The target site asks a binder to solve two problems at once. Strand residues V22 and V24, with L10, M26, W48 and L49 nearby, offer greasy surface that rewards close, water-excluding contact. Beside them, helix residues D51 and E58 carry negative charge, and strand edges expose backbone groups that want hydrogen-bond partners. A good binder must cover the grease without burying charge badly.

The target is a YgiT-type zinc finger domain protein from Desulfobacterales. The binder is a nanobody, which reaches its target mainly through three loops, CDR1, CDR2 and CDR3. Both chains are numbered sequentially from their first residue. No binding was measured here: the structures and the verdicts on affinity are all computed predictions.

Target sequence: MNSIKDICPLCGGHKKQGTTTVTVDMGNTLVVVRNVPATICSLCANAWLSDEVAGDIEIIVEEAKKNHRQMEVTQYRKAA

Starting binder: EVQLVESGGGLVQAGGFLRLSCELRGSGSLLGAVAWFRQAPGKEREFVAGMNSQGSYGEFVKGRFTISRDNAKSTVYLQMSSLKPEDTAIYFCARSNGLGYGYSEDDYDYWGRGTQVTVSS

Folding the sequences together gives this model.
Amino acid sequence: MNSIKDICPLCGGHKKQGTTTVTVDMGNTLVVVRNVPATICSLCANAWLSDEVAGDIEIIVEEAKKNHRQMEVTQYRKAA
Amino acid sequence: EVQLVESGGGLVQAGGFLRLSCELRGSGSLLGAVAWFRQAPGKEREFVAGMNSQGSYGEFVKGRFTISRDNAKSTVYLQMSSLKPEDTAIYFCARSNGLGYGYSEDDYDYWGRGTQVTVSS
């Protein structure tokens, strides 16, 4: 039996691997990161990030803050 | 890794107000959904309020408690009003790797140590 274990706890939809756009608004700095790897609910579109991916995004956000950018839109990439 | 530190708990009379703070520190502290849970003696931990990464929120305490967050300060707040003795509990801040909040403690990956709120009659 092919039981579905990847059920979204929020809405009951199926979860699948994909990408999502993550927005972090710091007030004076807005960072949008495209193509972020995530597990995504097919019904409500909620997304879950691995700890590694979240850490990589935080590095991107911190660099934008450090450089006093008002807005940054970039693509996800692994931190070196 | 994310570390959560709650503060602002204490003793307050019924009908009073209290604001709890939760500072998120460490890698990944700016992302994910956040929530407040509470646990009264002899009871299971229960959802109080949650907020997704985009600022949408929900609450279980009919208009008396409001969750908010300030990403610039990496801080989550719970504004409590019209407090009742049954609100007495340890209040926990929680954070998820998911971008939407959930109602179950199993939906959250990181937890604070909790702060005691005691409401006297």
């Amino acid at each position: 039996m092919n039981s579905i274990k990847d059920i979204c706890p929020l809405c009951g939809g199926h979860k699948k691997q994909g990408t999502t756009t993550v927005t972090v608004d710091m007030g004076n700095t807005l960072v949008v990161v495209r193509n972020v790897p995530a597990t995504i609910c097919s019904l409500c579109a909620n997304a879950w990030l691995s700890d590694e991916v979240a850490g990589d995004i935080e590095i991107i956000v911190e660099e934008a803050k450090k450089n006093h950018r008002q807005m940054e839109v970039t693509q996800y990439r692994k931190a070196a | 890794e994310v570390q959560l530190v709650e503060s602002g708990g204490g003793l307050v009379q019924a009908g009073g107000f209290l604001r709890l703070s939760c500072e998120l520190r460490g890698s990944g502290s700016l992302l994910g959904a956040v929530a407040w849970f509470r646990q009264a003696p002899g009871k299971e931990r229960e959802f109080v309020a949650g907020m997704n990464s985009q600022g949408s929120y929900g609450e279980f305490v009919k208009g008396r408690f409001t969750i908010s967050r300030d990403n610039a300060k990496s801080t989550v707040y719970l504004q409590m009003s019209s407090l009742k003795p049954e609100d007495t509990a340890i209040y926990f801040c929680a954070r998820s790797n998911g971008l939407g909040y959930g109602y179950s403690e199993d939906d959250y990956d990181y937890w604070g140590r909790g702060t005691q709120v005691t409401v006297s009659s």

Each round changed the template, meaning the best design so far. The starting binder was the first template, and its model gave no trustworthy placement on the target, so its contacts could not be read.

## Round 1: S53→T

S53 sits in the binder's CDR2. In comparison to the template, the binder carrying S53→T showed no real change in predicted affinity, and the template stayed as it was. Threonine keeps serine's hydroxyl and adds a methyl group, a small change. Without a reliable pose, the contacts could not say more.

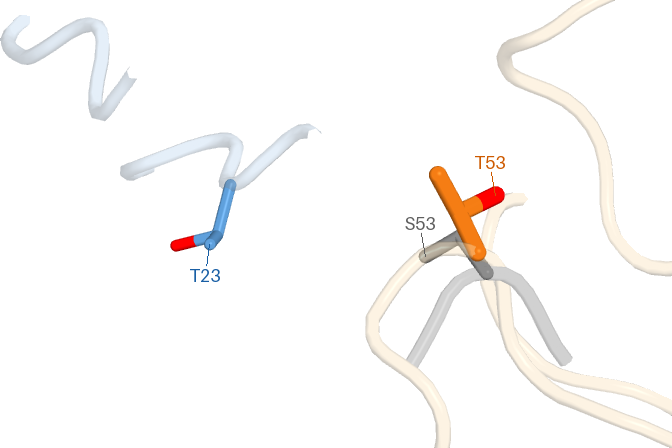
Close-up of S53→T near target residue T23, with the old side chain in gray, the new one in orange and the target in blue. The close-ups each come from a single predicted structure, whose polar contacts are dashed; the text goes by what most predictions agree on, which may be fewer bonds.

## Round 2: R95→W and D107→G

Both positions lie in CDR3. The double mutant was scored against the template, and its predicted binding was judged worse, so it was dropped. R95→W exchanged a positive charge for a large aromatic ring, while D107→G removed a negative side chain altogether. Neither mutation can be blamed separately, and no dependable contacts were available to explain the result.

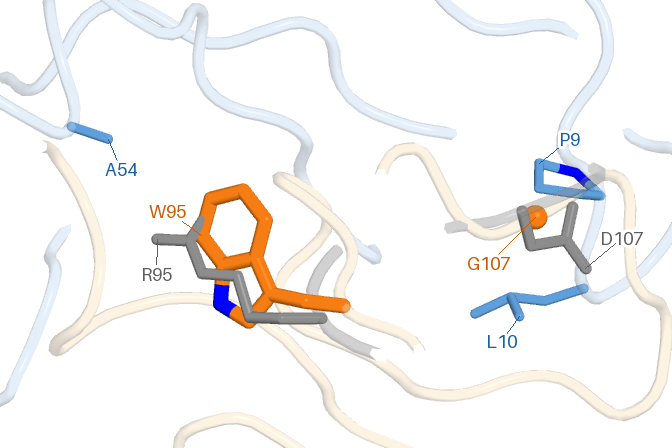
Close-up of R95→W and D107→G, with target residues P9, L10 and A54.

## Round 3: L99→I

What L99→I produced in CDR3, where the target is concerned, was weaker predicted binding. The template kept its leucine. The two side chains are equally greasy and differ only in where they branch, so shape may matter here, but the uncertain pose left that untested.

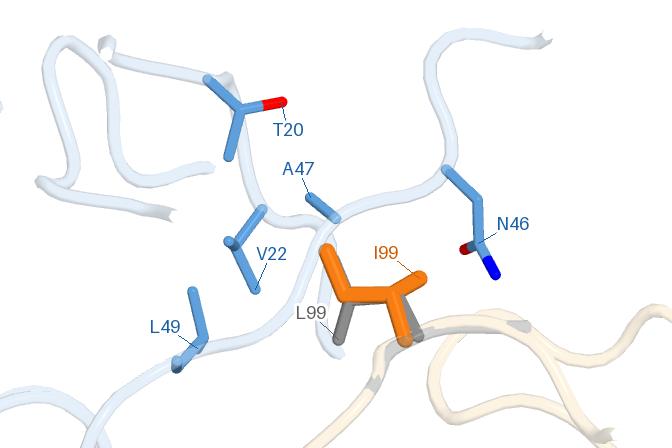
Close-up of L99→I, with target residues T20, V22, N46, A47 and L49.

## Round 4: G28→V and S96→G

G28 is in CDR1 and S96 in CDR3. Predicted binding dropped with this pair, and the template was retained. The first mutation added a greasy side chain, and the second stripped one away, which usually loosens a loop. The model could not show which of them mattered.

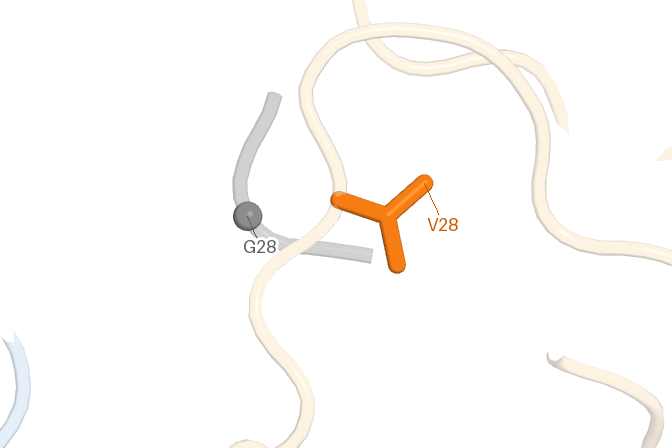
Close-up of G28→V, with the old binder laid onto the new pose and no target residue near enough to be drawn.

## Round 5: R95→I, G98→L and L99→I

In comparison to the template, the binder carrying these three CDR3 mutations showed a loss of predicted affinity, and it was not carried forward. L99→I had already been unfavorable alone, so it may have contributed again. The effects of R95→I and G98→L remain unseparated, and no reliable contacts helped.

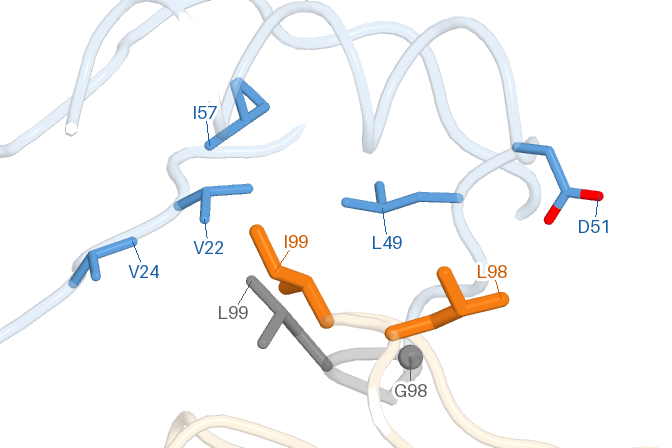
Close-up of G98→L and L99→I, with the old binder laid onto the new pose and target residues V22, V24, L49, D51 and I57.

## Round 6: S27→T

The S27→T variant, changed in CDR1, was scored against the template, and its predicted binding was judged about equivalent. The template did not change. As at position 53, threonine preserved the hydroxyl and added little bulk. There was still no pose firm enough to show what either side chain touched.

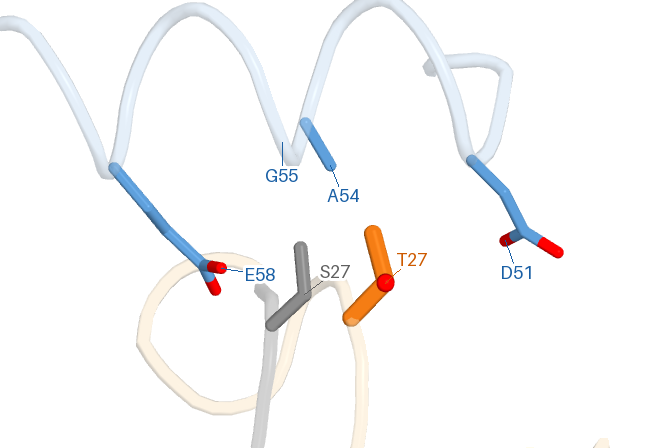
Close-up of S27→T, with target residues D51, A54, G55 and E58.

## Round 7: L30→F and N97→Y

What this pair produced, where the target is concerned, was roughly unaltered predicted binding, so the template stood. L30→F, in CDR1, replaced one greasy side chain with a larger aromatic one. N97→Y, in CDR3, replaced a small polar side chain with a bulky ring. Opposing effects could have cancelled, but the model could not reveal them.

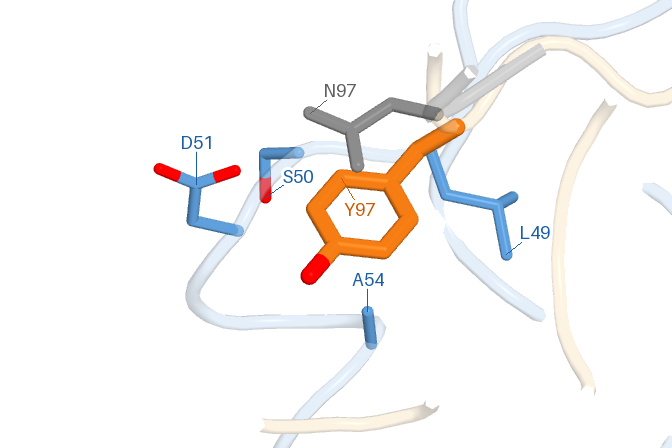
Close-up of N97→Y, with target residues L49, S50, D51 and A54.

## Round 8: G32→L

Predicted binding rose with G32→L in CDR1, and this binder became the new template. Glycine has no side chain to offer. In the new model, L32 made a light contact with the target's L49. Greasy meeting greasy probably helped, though so slight a touch may not account for the whole gain.

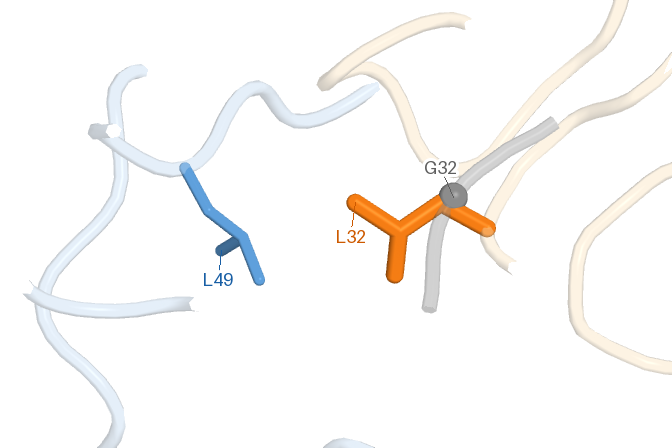
Close-up of G32→L, with target residue L49.

## Round 9: L30→S, L32→D and N97→D

In comparison to the template, this triple mutant showed a large loss of predicted affinity, and it was rejected. In the template, L30 packed against V24, I57 and E58 of the target, and its backbone hydrogen-bonded to E58. L32 lightly met L49, while N97 hydrogen-bonded to D51 and, backbone to backbone, to L49. The variant had no reliable pose. Losing greasy surface and adding acids near an acidic patch plausibly hurt, but the three contributions cannot be divided.

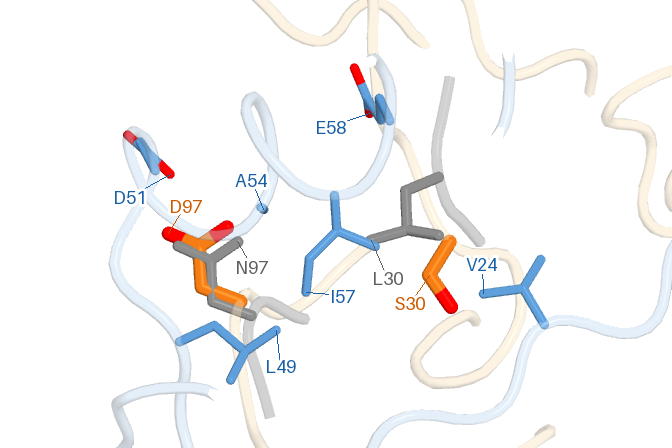
Close-up of L30→S and N97→D, with the variant laid onto the earlier design's pose and target residues V24, L49, D51, A54, I57 and E58.

## Round 10: L31→I

The L31→I variant was scored against the template, and its predicted binding was judged about equivalent, so the template remained. L31, in CDR1, had no steady target contact. I31 packed against V24, A54 and I57, and S27 gained contact with D51. Meanwhile, L30 lost its packing on V24 and I57. The likeliest reading is a trade, with one greasy residue taking over from its neighbor.

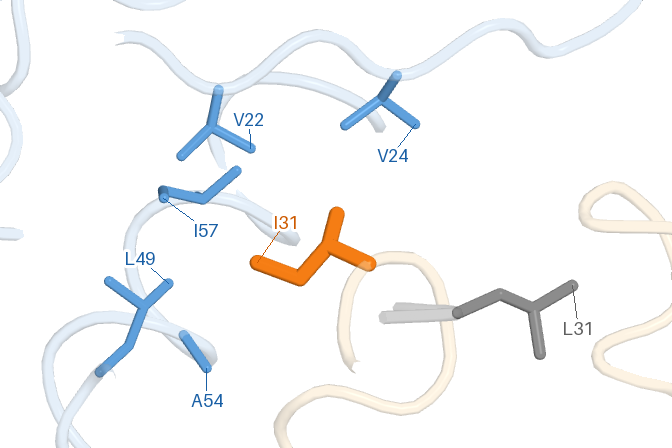
Close-up of L31→I, with target residues V22, V24, L49, A54 and I57.

## Round 11: L30→S, S53→W and N97→D

What this trio produced, where the target is concerned, was far weaker predicted binding, and the template was kept. L30→S and N97→D put the same contacts at risk as in Round 9: greasy packing around V24 and I57, and hydrogen bonds to E58, L49 and D51. S53 had only grazed T23, and the tryptophan's own effect is unknown, because the variant's pose was unreliable. Again, an acid facing D51 is a plausible part of the trouble.

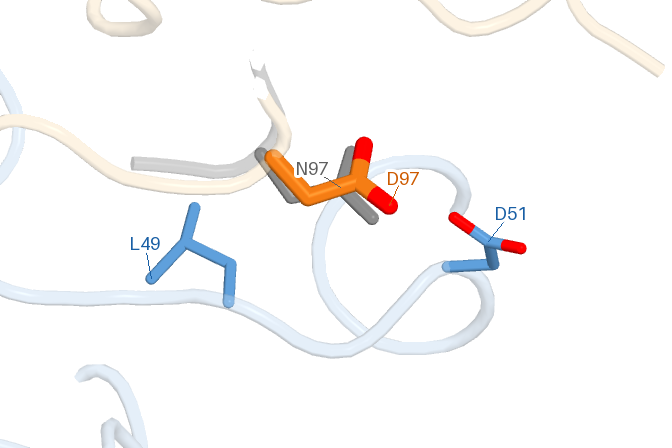
Close-up of N97→D, with the variant laid onto the earlier design's pose and target residues L49 and D51.

## Round 12: G28→K

Predicted binding stayed about level with G28→K in CDR1, and the template was unchanged. G28 had lightly touched E58. K28 reached D51, G55 and E58, but only lightly. Its positive charge suits those acids in principle, yet such loose contacts probably offered little net benefit.

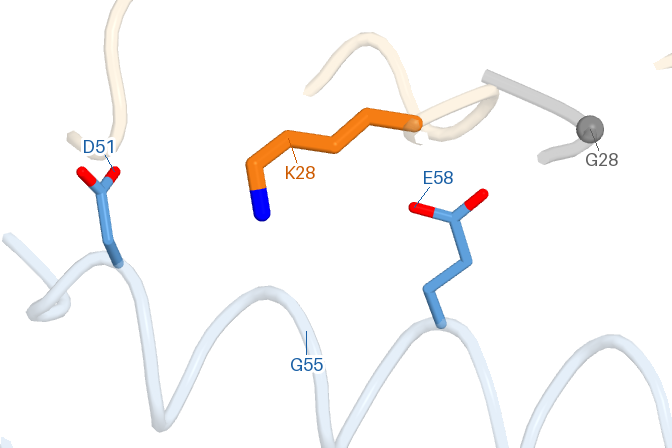
Close-up of G28→K, with the old binder laid onto the new pose and target residues D51, G55 and E58.

## Round 13: Q54→N and D107→V

In comparison to the template, the binder carrying this pair showed a gain in predicted affinity and became the new template. In CDR3, D107 had only brushed L10, whereas V107 packed against P9 and L10. In CDR2, Q54's slight contact with T23 disappeared. Elsewhere, N97's side chain gained a hydrogen bond to the backbone of L49, while the framework residue N71 lost contact with M26. Exchanging charge for grease beside P9 and L10 is a likely contributor, though the pair was not separated.

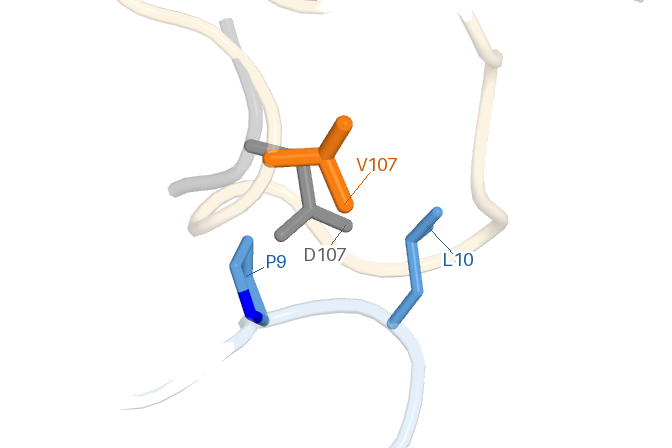
Close-up of D107→V, with target residues P9 and L10.

## Round 14: L30→Y, L31→I and E105→Y

This triple mutant was scored against the template, and its predicted binding was judged better, making it the next template. L30 had already packed against V24, A54, I57 and E58. Y30 kept V24 and E58, added M26 and V61, and used its side chain to hydrogen-bond to E62 and the backbone of E58. I31 gained packing on V24, A54, I57 and E58. Y105, in CDR3, had no steady contact, as E105 had none. Tyrosine's mix of ring and hydroxyl plausibly suits this greasy, acidic border, but credit belongs to the set.

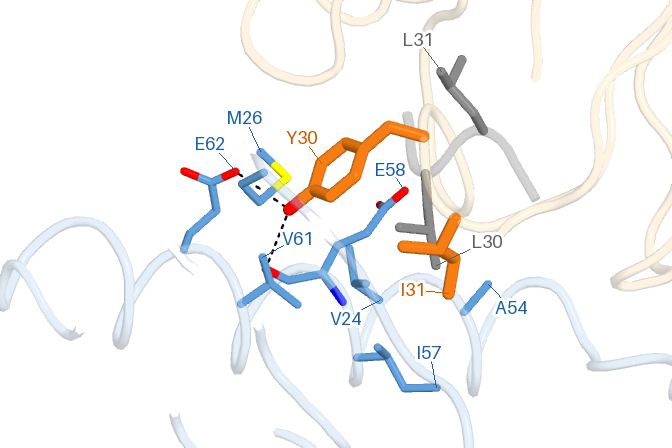
Close-up of L30→Y and L31→I, with target residues V24, M26, A54, I57, E58, V61 and E62.

## Round 15: V107→S and Y110→D

What this CDR3 pair produced, where the target is concerned, was much weaker predicted binding, so the template held. V107 had packed against P9 and L10; S107 kept only P9. Y110 had packed against and hydrogen-bonded to D51; D110 had no steady contact. N97's side-chain bond to the L49 backbone also vanished. Lost greasy cover and a new negative charge near D51 would both be expected to hurt, in unknown proportions.

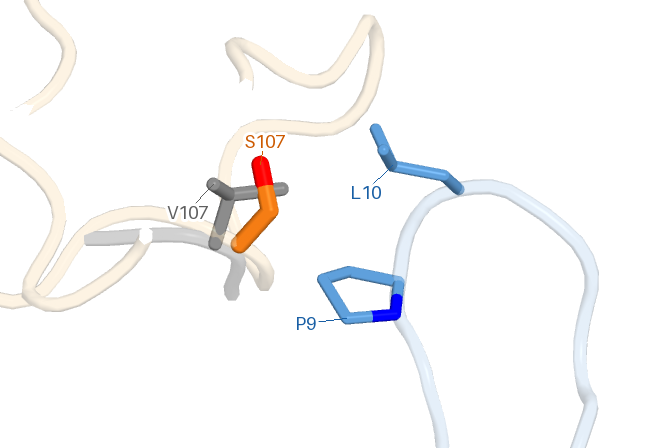
Close-up of V107→S, with target residues P9 and L10.

## Round 16: N54→A and G98→F

Predicted binding rose with this pair, which became the new template. In CDR3, G98 had lightly touched N46, A47 and W48, while F98 packed against L10, N46 and W48. In CDR2, A54 made light contact with T23 and D25. The whole pose shifted: S53 gained a side-chain hydrogen bond to the T23 backbone, while some CDR1 contacts with D51 and E58 were lost. The aromatic ring's fit with L10 and W48 is a reasonable partial explanation.

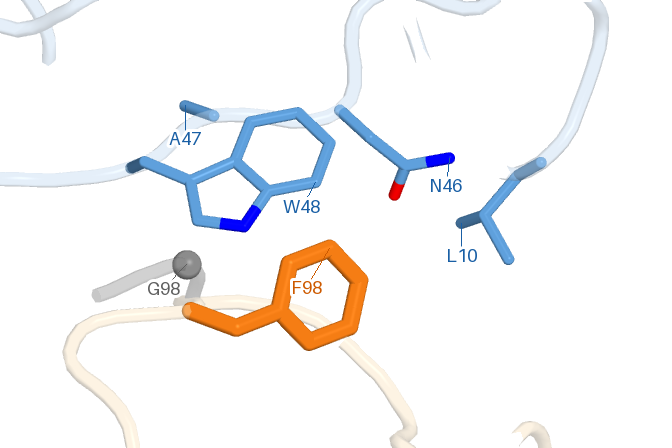
Close-up of G98→F, with target residues L10, N46, A47 and W48.

## Round 17: I31→R, S53→F and N97→H

In comparison to the template, this triple mutant showed a large loss of predicted affinity and was set aside. I31 had packed against V24, E58 and V61; R31 only grazed E58. F53 packed against V22, T23 and V24 but lost S53's hydrogen bonds to T23 and D25. H97 kept its bonds to D51 and, backbone to backbone, L49, but lost the side-chain bond to L49's backbone. Opposite charge near E58 apparently could not repay the lost packing and hydrogen bonds, although the shares are unknown.

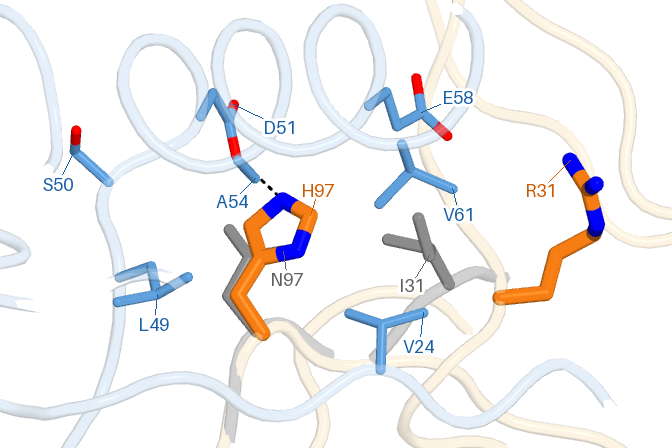
Close-up of I31→R and N97→H, with target residues V24, L49, S50, D51, A54, E58 and V61.

## What this target wants from a binder

The Round 16 design finished as the overall best, with predicted binding far better than the starting binder's and a confidently modelled interface.

Final binder: EVQLVESGGGLVQAGGFLRLSCELRGSGSYILAVAWFRQAPGKEREFVAGMNSAGSYGEFVKGRFTISRDNAKSTVYLQMSSLKPEDTAIYFCARSNFLGYGYSYDVYDYWGRGTQVTVSS

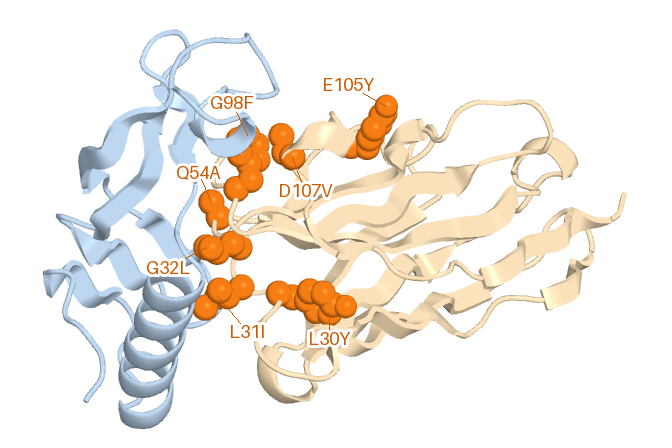
The whole final complex, with the target in pale blue, the binder in pale orange and the side chains that differ from the start as orange spheres.

The predictions favor greasy cover at several binder positions. Leucine at 32 has the clearest support, since it was tested alone. Leucine at 99 also looks worth keeping: it packs against V22, A47 and L49 in the final model, and isoleucine alone was unfavorable. Isoleucine at 31, valine at 107 and phenylalanine at 98 all fit greasy target surface, but their gains came in combinations. Tyrosine at 30 carries the same caveat.

Polar positions matter too. N97 bonds to L49 and D51, and S53 to T23 and D25; the larger or charged replacements that accompanied big losses were never isolated. Threonine at 53 was tolerated in the starting binder.

What the predictions advise against is adding acids near D51, trading greasy contacts for small polar or charged groups, and expecting a positive charge to pay for itself merely by approaching E58. One question stays open: the final binder's own D109 lies close to D51, like charge near like, and no round tested a replacement.